Biochemist: The target is a C40 family peptidase from Pectinatus: MQYDDLIGIPFKDGGRDKTGLDCWGLAKEIYYRKGIDLPEFNISAMATNRITDALTKNKPLWKKLNKPEEYALVVIKLVCGGWADHVGVCIDNNKFIHAYRRTGVVIDRLPKWQSHIAGFYVPGWLR

The starting antibody Fv, numbered sequentially along each chain, is: VH: QVQLKESGPGLVAPSQSLSITCTVSGFSDTDYTDNWIRQPPGKGLEWLGMIHDEGYAAYNSALKSRLSITKDNSKSQVFLKMNSLQTDDTARYYCARVNDEDPPLYALAYWGQGTLVTVSA VL: DIQMTQTTSSLSASLGDRVTISCRASHDIGYDVNWYQQKPDGTLKLLIYYASELHSGVPSRFSGSGSGTDYSLTISNLEQEDVATYFCQQDYQVPETFGGGTKLEIK

Computed backbone of the complex, before any changes:
Amino acid sequence: MQYDDLIGIPFKDGGRDKTGLDCWGLAKEIYYRKGIDLPEFNISAMATNRITDALTKNKPLWKKLNKPEEYALVVIKLVCGGWADHVGVCIDNNKFIHAYRRTGVVIDRLPKWQSHIAGFYVPGWLR
Amino acid sequence: QVQLKESGPGLVAPSQSLSITCTVSGFSDTDYTDNWIRQPPGKGLEWLGMIHDEGYAAYNSALKSRLSITKDNSKSQVFLKMNSLQTDDTARYYCARVNDEDPPLYALAYWGQGTLVTVSA
Amino acid sequence: DIQMTQTTSSLSASLGDRVTISCRASHDIGYDVNWYQQKPDGTLKLLIYYASELHSGVPSRFSGSGSGTDYSLTISNLEQEDVATYFCQQDYQVPETFGGGTKLEIK
């Protein structure tokens, strides 16, 4: 599998290497493998509504999609009715990979999480 | 009705390996996260690890080098293997299934009755 | 690792009493605490999840409260069938960890 070496890395708030990743750290690693350097975010220090704002209101701007595609970010509300406070990366139109504090790095199914999904985003500066 | 049932060896000699099977019935599909927990006699509960519904396992770091959790969805079975047993591995071993209705939460909603494993010469 | 502490290992009460069992987390884990009942025969059941949500089929005399680091399970109107050991557990992050348990007896 494409990301076998990342599976099972434990969750670590602020983590950026194979001893621990947080959700943004995992996204940065996957995009780095594509040759794209994502900006630093401190997800744990943000208010939950700031992930969506960071993607759409700060440069570089991300483009919101209506549906998943490979490499799109999936933005998640861990608490139903709350604000977006978690992120993963789509690996196809049905599955995503994320560093989640309850599991570490795993692949999960988008339909299972549908009521928690706030949106899908791709780099707007790369089209 | 939903049932989980552990099947294990009962008695195992020190330095040998433990294999326990959890057989699950009463669910409409097999894509659930399942956990292994043990309880030494007269003591508390210790989480050993889990296997995610996509087949990826996570382990208690204190035991990781000795543990393997796998599953066979076609048989609705989850397997625990533990190597290099010692007498302090004597415990009741439970499998438990996460309630998948709210995926961010990992509460253990369904439990087997547990199987006693004694490690003794 | 997050440690869960139940300082009361054993508790005696009378039928009809209101009992509160406490649990403390070593880190702020929000609402990510579950409560389990273990009957004397070893049977385990989920009672409360997400600090205060009553699991399906659990009598309403059970309730949970707390957030951050301090959590409680309350049993109102204690019944004979409530003789059990009660465990708190965090599912905030792996490894999941349990409190040491509080054994409840009827006097």
């Amino acid at each position: 599998m494409q990301y076998d070496d990342l599976i099972g890395i434990p969750f670590k708030d602020g983590g950026r290497d194979k001893t621990g990743l947080d959700c943004w750290g995992l996204a940065k690693e996957i995009y780095y493998r594509k040759g794209i350097d994502l900006p630093e975010f401190n997800i744990s220090a943000m208010a939950t509504n700031r992930i969506t704002d960071a993607l759409t209101k700060n440069k570089p701007l991300w483009k919101k999609l209506n549906k998943p595609e490979e490499y799109a970010l999936v933005v998640i509300k861990l608490v139903c009715g709350g604000w977006a406070d978690h992120v993963g990366v789509c690996i196809d139109n049905n599955k995503f990979i994320h560093a989640y504090r309850r599991t570490g790095v795993v692949i999960d199914r988008l339909p299972k999480w549908q009521s928690h999904i706030a949106g899908f985003y791709v780099p707007g500066w790369l089209r | 009705q939903v049932q989980l049932k552990e099947s294990g060896p009962g008695l195992v000699a020190p330095s040998q390996s433990l294999s326990i099977t959890c057989t699950v019935s009463g669910f409409s599909d097999t894509d659930y996260t399942d956990n292994w927990i043990r309880q030494p006699p007269g003591k508390g509960l210790e989480w050993l690890g889990m296997i995610h519904d996509e087949g990826y396992a996570a382990y208690n770091s204190a035991l990781k080098s000795r543990l393997s959790i796998t599953k066979d969805n076609s048989k609705s079975q989850v397997f625990l293997k533990m190597n290099s047993l010692q007498t302090d591995d004597t415990a009741r071993y439970y499998c438990a299934r996460v309630n998948d209705e709210d995926p961010p939460l990992y509460a253990l909603a369904y439990w087997g009755q547990g199987t006693l494993v004694t490690v003794s010469a | 690792d997050i440690q869960m502490t139940q300082t009361t290992s054993s508790l005696s009460a009378s039928l009809g009493d209101r009992v509160t069992i406490s649990c403390r987390a070593s880190h702020d884990i929000g609402y990510d605490v579950n409560w389990y009942q273990q009957k004397p025969d070893g049977t385990l059941k989920l009672l409360i999840y997400y600090a205060s949500e009553l699991h399906s089929g659990v009598p309403s005399r059970f309730s949970g409260s707390g957030s951050g680091t301090d959590y409680s399970l309350t049993i109102s109107n204690l019944e004979q069938e409530d003789v059990a050991t009660y465990f708190c557990q965090q599912d905030y992050q792996v490894p999941e960890t349990f409190g040491g348990g509080t054994k409840l007896e009827i006097k």

Structural biologist: Every structure and binding outcome here is computed, and none is measured.

Biochemist: What does H:P104→T + L:Y92→F do?

Structural biologist: H: and L: mark the antibody's heavy and light chains; unprefixed residues are the target's. H:P104, in CDR-H3, rests against L78, W113 and H116, while L:Y92 lies against R101. Computed binding goes up, making this the working design. Threonine keeps that packing, and phenylalanine keeps both the packing and a backbone hydrogen bond to R101. Such similar contacts leave the gain unexplained.

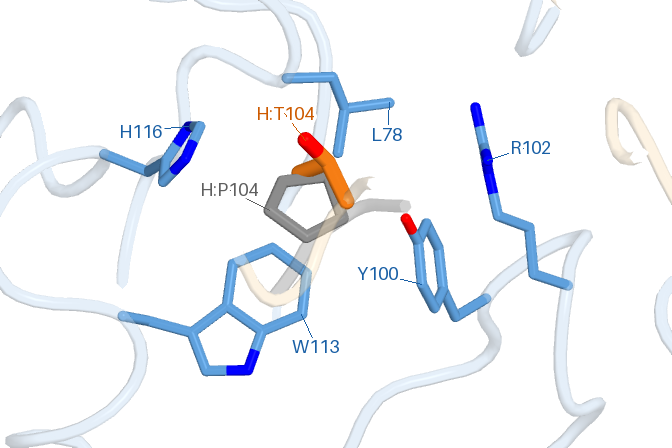
H:P104→T near L78, W113 and H116, with the old side chain gray, the new one orange and target residues blue. The close-ups each come from a single predicted structure, whose polar contacts are dashed; only those that persist from model to model count as bonds in the text.

Biochemist: And H:M50→I + H:Y56→F + H:T104→S + L:F92→T?

Structural biologist: H:M50 touches T103, and H:Y56 meets I7, V106 and I107; the other two make the contacts just described. The variant is predicted to bind far worse. Isoleucine loses T103, serine stops packing against L78 and H116, and threonine only grazes R101. Thinner packing at several sites probably adds up.

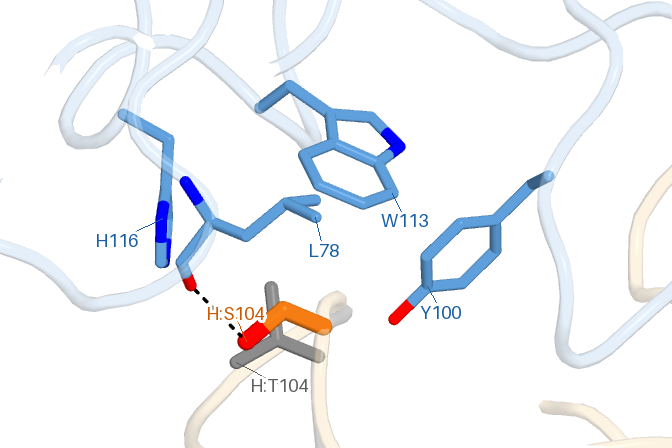
H:T104→S beside L78, Y100, W113 and H116.

Biochemist: What about L:Y50→P + L:D91→L?

Structural biologist: L:Y50 brushes V79, while L:D91 holds R102 through a salt bridge and a backbone hydrogen bond. Computed binding drops sharply. Leucine makes neither bond, plausibly leaving the arginine less well compensated, though proline could also distort CDR-L2.

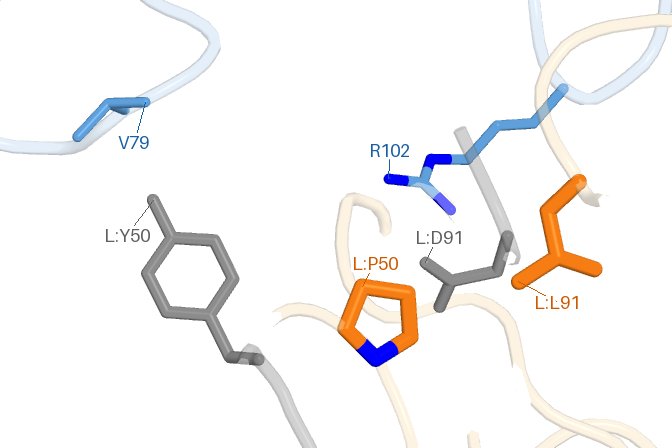
L:D91→L and L:Y50→P with V79 and R102.

Biochemist: How does H:H52→D + H:D102→V fare?

Structural biologist: H:H52 sits loosely near V106 and D108, and H:D102 hydrogen-bonds to H116. This pair is expected to reduce affinity greatly, and no reliable binding arrangement emerges. Placing another acid near D108 may cause repulsion, and valine's side chain cannot hydrogen-bond.

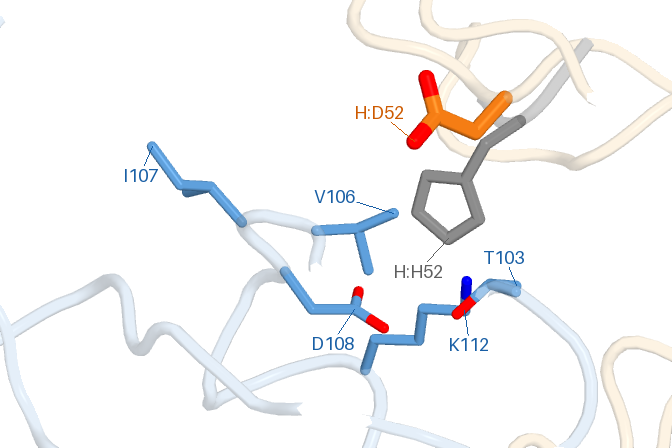
H:H52→D near V106, I107, D108 and K112.

Biochemist: What happens with L:Y50→I + L:V94→I?

Structural biologist: L:Y50 is marginal, whereas L:V94 touches R102 and bonds backbone to backbone with R101. Computed binding hardly moves, so the working design stays. L:I94 trades that bond for packing on T103, perhaps an even exchange, and L:I50 makes no lasting contact.

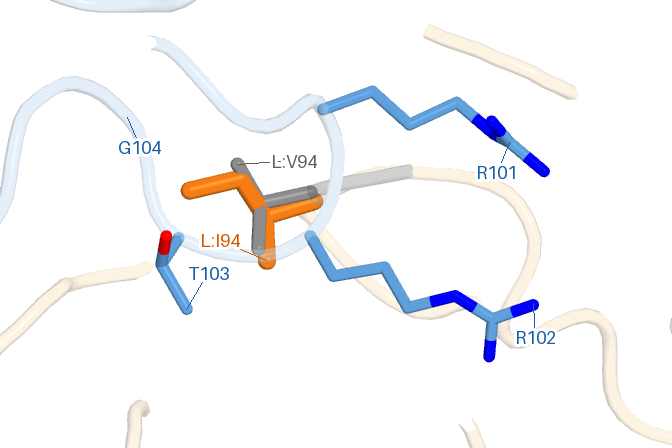
L:V94→I alongside R101, R102 and T103.

Biochemist: Take H:P103→G + H:T104→D + H:Y106→V + L:F92→L.

Structural biologist: H:P103 nestles against K112, W113 and H116, beside H:T104. H:Y106 covers R102 and T103, and L:F92 covers R101. Predicted binding is much worse, with no dependable model of the complex. Glycine may loosen the loop, and aspartate would put charge against a largely nonpolar patch, but the replacements cannot be judged separately.

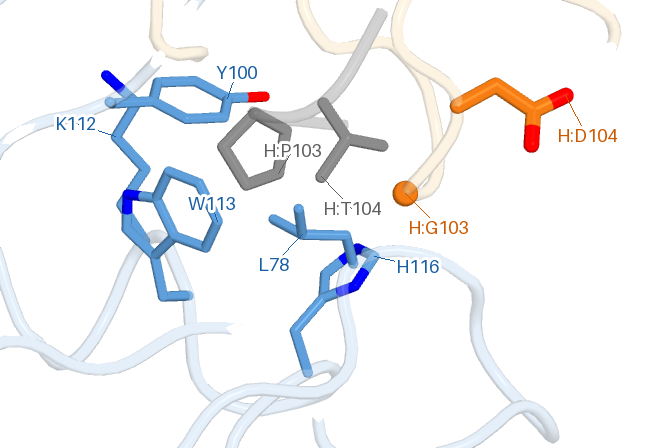
H:T104→D and H:P103→G, overlaid on the earlier design's pose, near L78, K112, W113 and H116.

Biochemist: And H:T33→Y + L:F92→Y?

Structural biologist: H:T33, in CDR-H1, has no persistent contact; L:F92 lies against R101. The variant is predicted to bind worse. H:Y33 reaches T103 and L:Y92 preserves the R101 contacts, but H:D53 loses its salt bridge to K112. Other contacts form, so the cause is unclear.

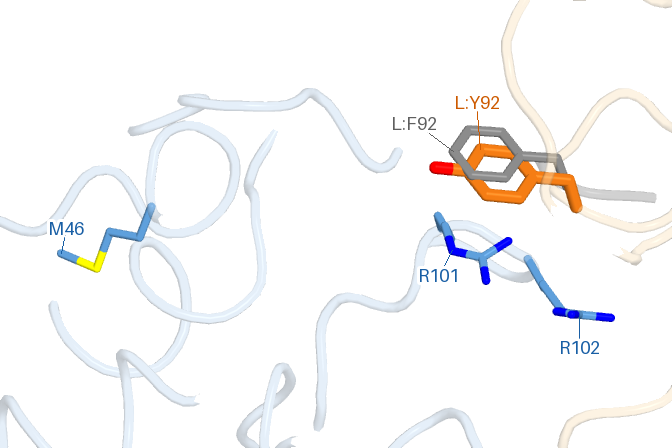
L:F92→Y with M46, R101 and R102.

Biochemist: What comes of H:L105→S + H:Y106→I?

Structural biologist: H:L105 skims R102, while H:Y106 packs against both R102 and T103. Computed binding goes down steeply. Isoleucine retains only R102, serine falls out of contact, and H:T104's backbone bond switches from R102 to Y100. CDR-H3 may be seated differently.

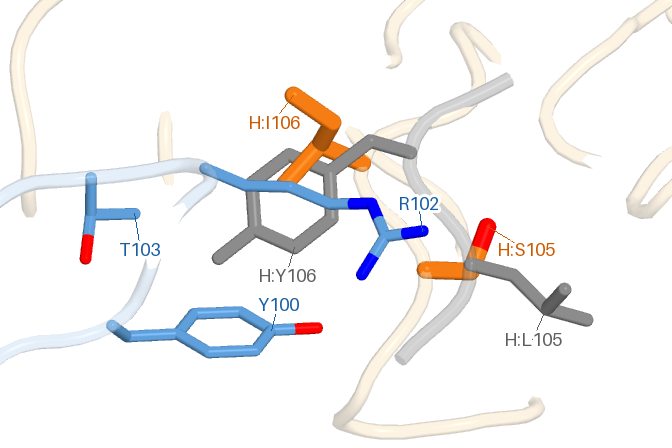
H:Y106→I and H:L105→S near Y100, R102 and T103.

Biochemist: What about H:D53→Y + H:Y56→S?

Structural biologist: In CDR-H2, H:D53 forms salt bridges with R109 and K112 but sits close to the acidic D108. H:Y56 leans on I7, V106 and I107. The pair is expected to enhance affinity and becomes the working design. H:Y53 hydrogen-bonds to D108 and the R109 backbone and packs against R109 and K112, while H:S56 makes only glancing contact. Relieving the repulsion may help, especially as H:D31 now pairs with R109.

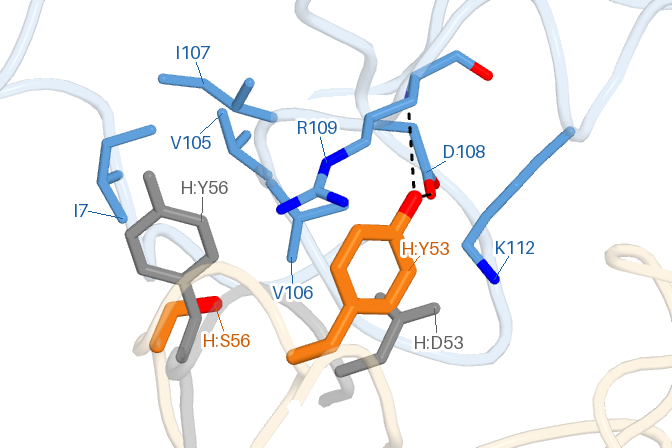
H:D53→Y and H:Y56→S with I7, V106, D108, R109 and K112.

Biochemist: How about H:Y53→R + H:Y106→W?

Structural biologist: H:Y53 has those contacts around D108, and H:Y106 still covers R102 and T103. Computed binding goes down. Arginine gains a salt bridge to D108 and tryptophan reaches Y100, but L:D91 loses its salt bridge to R102. Arginine may be uncomfortable beside R109 and K112, or the larger ring may disturb its neighbors.

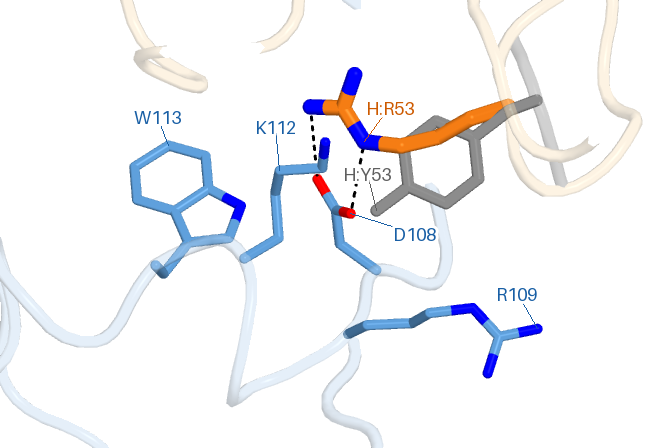
H:Y53→R among D108, R109, K112 and W113.

Biochemist: And H:H52→N + H:Y53→G + H:Y106→L + L:V94→T?

Structural biologist: Here H:H52 packs on V106 and, like H:Y53, hydrogen-bonds to D108. H:Y106 spans R102 and T103, which L:V94 only brushes. This variant is predicted to bind better and is carried forward. H:N52 and H:S56 now hydrogen-bond to the I107 backbone, leucine keeps the tyrosine's packing partners, and L:T94 meets T103. Glycine makes little contact but may let CDR-H2 settle against the target strand. No single replacement can take the credit.

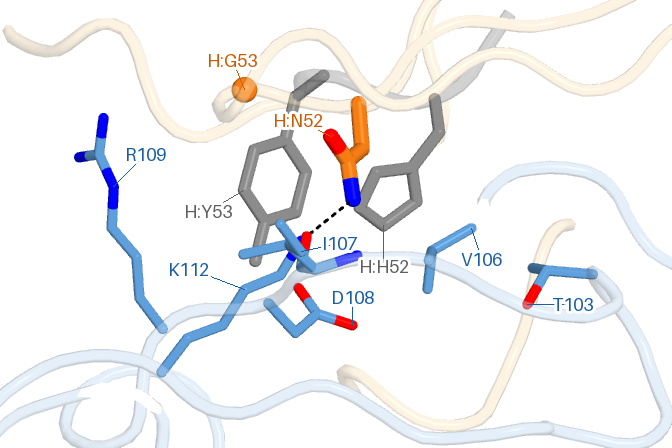
H:H52→N and H:Y53→G near V106, I107, D108 and R109.

Biochemist: What does H:M50→N + H:A57→W + H:A58→L + H:P103→Q do?

Structural biologist: H:M50 rests on T103, H:A57 grazes I7 and G8, H:A58 grazes T103, and H:P103 sits against K112, W113 and H116. Computed binding falls a long way, and the antibody cannot be placed with confidence. Bulky replacements for the alanines may crowd the interface, while losing proline may unsettle CDR-H3.

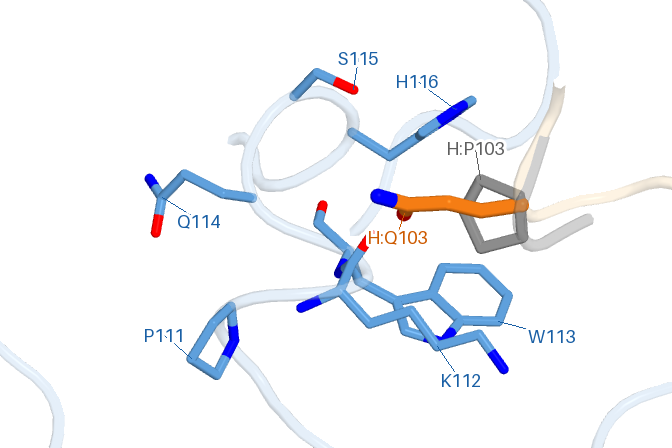
H:P103→Q, overlaid on the earlier design's pose, beside K112, W113 and H116.

Biochemist: Consider H:T33→F + L:D32→Y.

Structural biologist: H:T33 scarcely reaches K112, and L:D32 forms salt bridges with R101 and R102. Predicted affinity is about level, and neither replacement is kept. H:F33 packs on T103 and V106, and L:Y32 on R102, while H:T104 slips off L78 and H116. New packing may offset the losses.

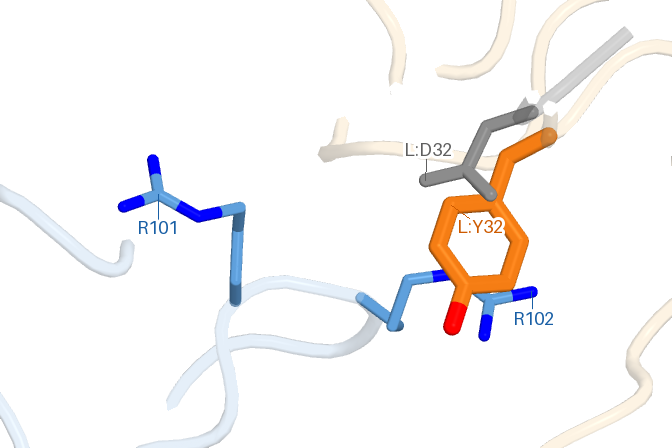
L:D32→Y next to R101 and R102.

Biochemist: What of H:A58→E + H:T104→S + H:L106→I + L:F92→Y?

Structural biologist: H:A58 lies at the edge of T103, H:T104 against L78, W113 and H116, H:L106 over R102 and T103, and L:F92 against R101. The combination is expected to reduce affinity severely and yields no trustworthy pose. H:S104 and H:I106 each appeared in earlier setbacks, suggesting that side-chain shape matters here, although neither is isolated.

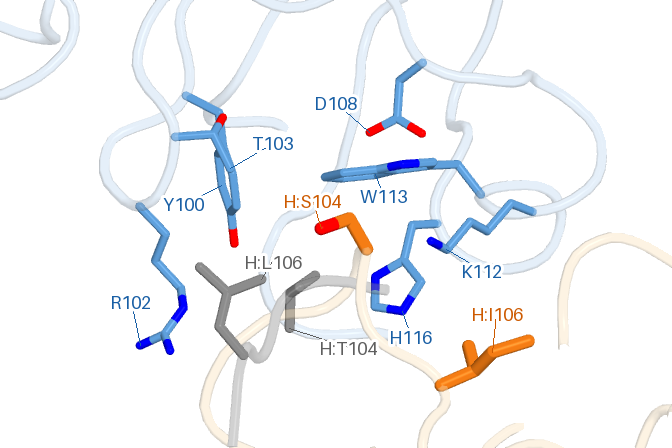
H:T104→S and H:L106→I with R102, T103, W113 and H116.

Biochemist: And L:D32→Y + L:F92→Y?

Structural biologist: L:D32 pairs with both arginines, and L:F92 packs on R101. Computed binding is essentially unchanged, so the working design stands. L:Y32 again rests on R102, and L:Y92 packs against and hydrogen-bonds to R101. Aromatic contact can apparently stand in for these salt bridges.

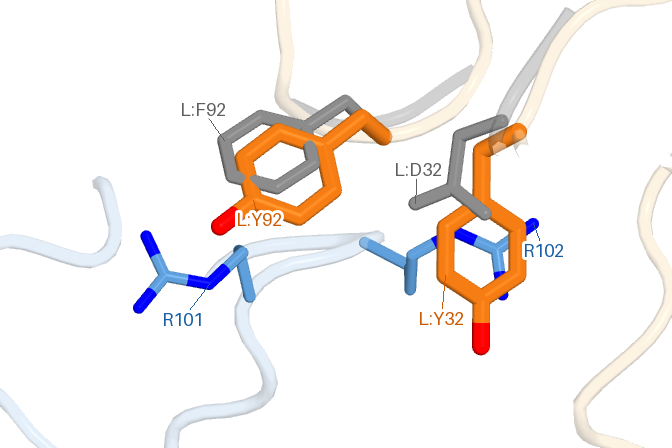
L:F92→Y and L:D32→Y beside R101 and R102.

Biochemist: How does H:T33→F + L:F92→Y fare?

Structural biologist: H:T33 is barely engaged, and L:F92 has its usual hold on R101. The variant is predicted to bind about equally well and is not adopted. H:F33 again reaches T103 and V106, and L:Y92 keeps the R101 contacts, but L:D91 loses its backbone bond to R102. The extra packing brings no evident net benefit.

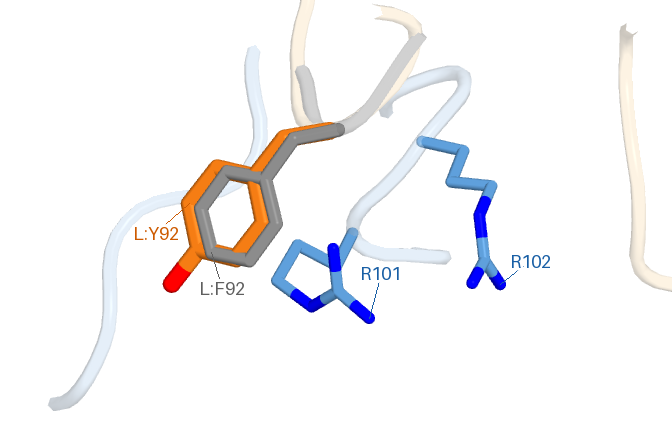
L:F92→Y with R101 and R102.

Biochemist: Which design is best overall?

Structural biologist: The one carrying H:H52→N + H:D53→G + H:Y56→S + H:P104→T + H:Y106→L + L:Y92→F + L:V94→T. It is predicted to bind far better than the start, with a confidently modelled interface.

Its sequences are: VH: QVQLKESGPGLVAPSQSLSITCTVSGFSDTDYTDNWIRQPPGKGLEWLGMINGEGSAAYNSALKSRLSITKDNSKSQVFLKMNSLQTDDTARYYCARVNDEDPTLLALAYWGQGTLVTVSA VL: DIQMTQTTSSLSASLGDRVTISCRASHDIGYDVNWYQQKPDGTLKLLIYYASELHSGVPSRFSGSGSGTDYSLTISNLEQEDVATYFCQQDFQTPETFGGGTKLEIK

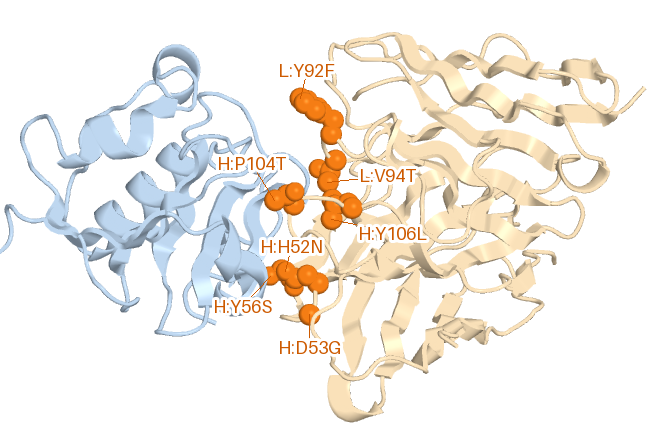
The final complex, with the target pale blue, the binder pale orange and side chains that differ from the start as orange spheres.

Biochemist: So what does this target want from a binder?

Structural biologist: The predictions favor a hold on three areas. At L78, K112, W113 and H116, they favor compact packing from H:P103 and H:T104. Around R101, R102 and T103, they favor an aromatic ring at L:92, aspartate at L:91, methionine at H:50 and leucine or tyrosine at H:106; L:32 accepts aspartate or tyrosine. Along V106 to R109, they favor small, uncharged CDR-H2 residues, with H:N52 and H:S56 bonding to the I107 backbone, while H:E54 pairs with K95 and R109.

They argue against acids at H:52 or H:53 near D108, replacing H:P103, serine or aspartate at H:104, branching next to the backbone at H:106, and larger residues at H:58. Because the replacements came in groups, each of these preferences remains an inference.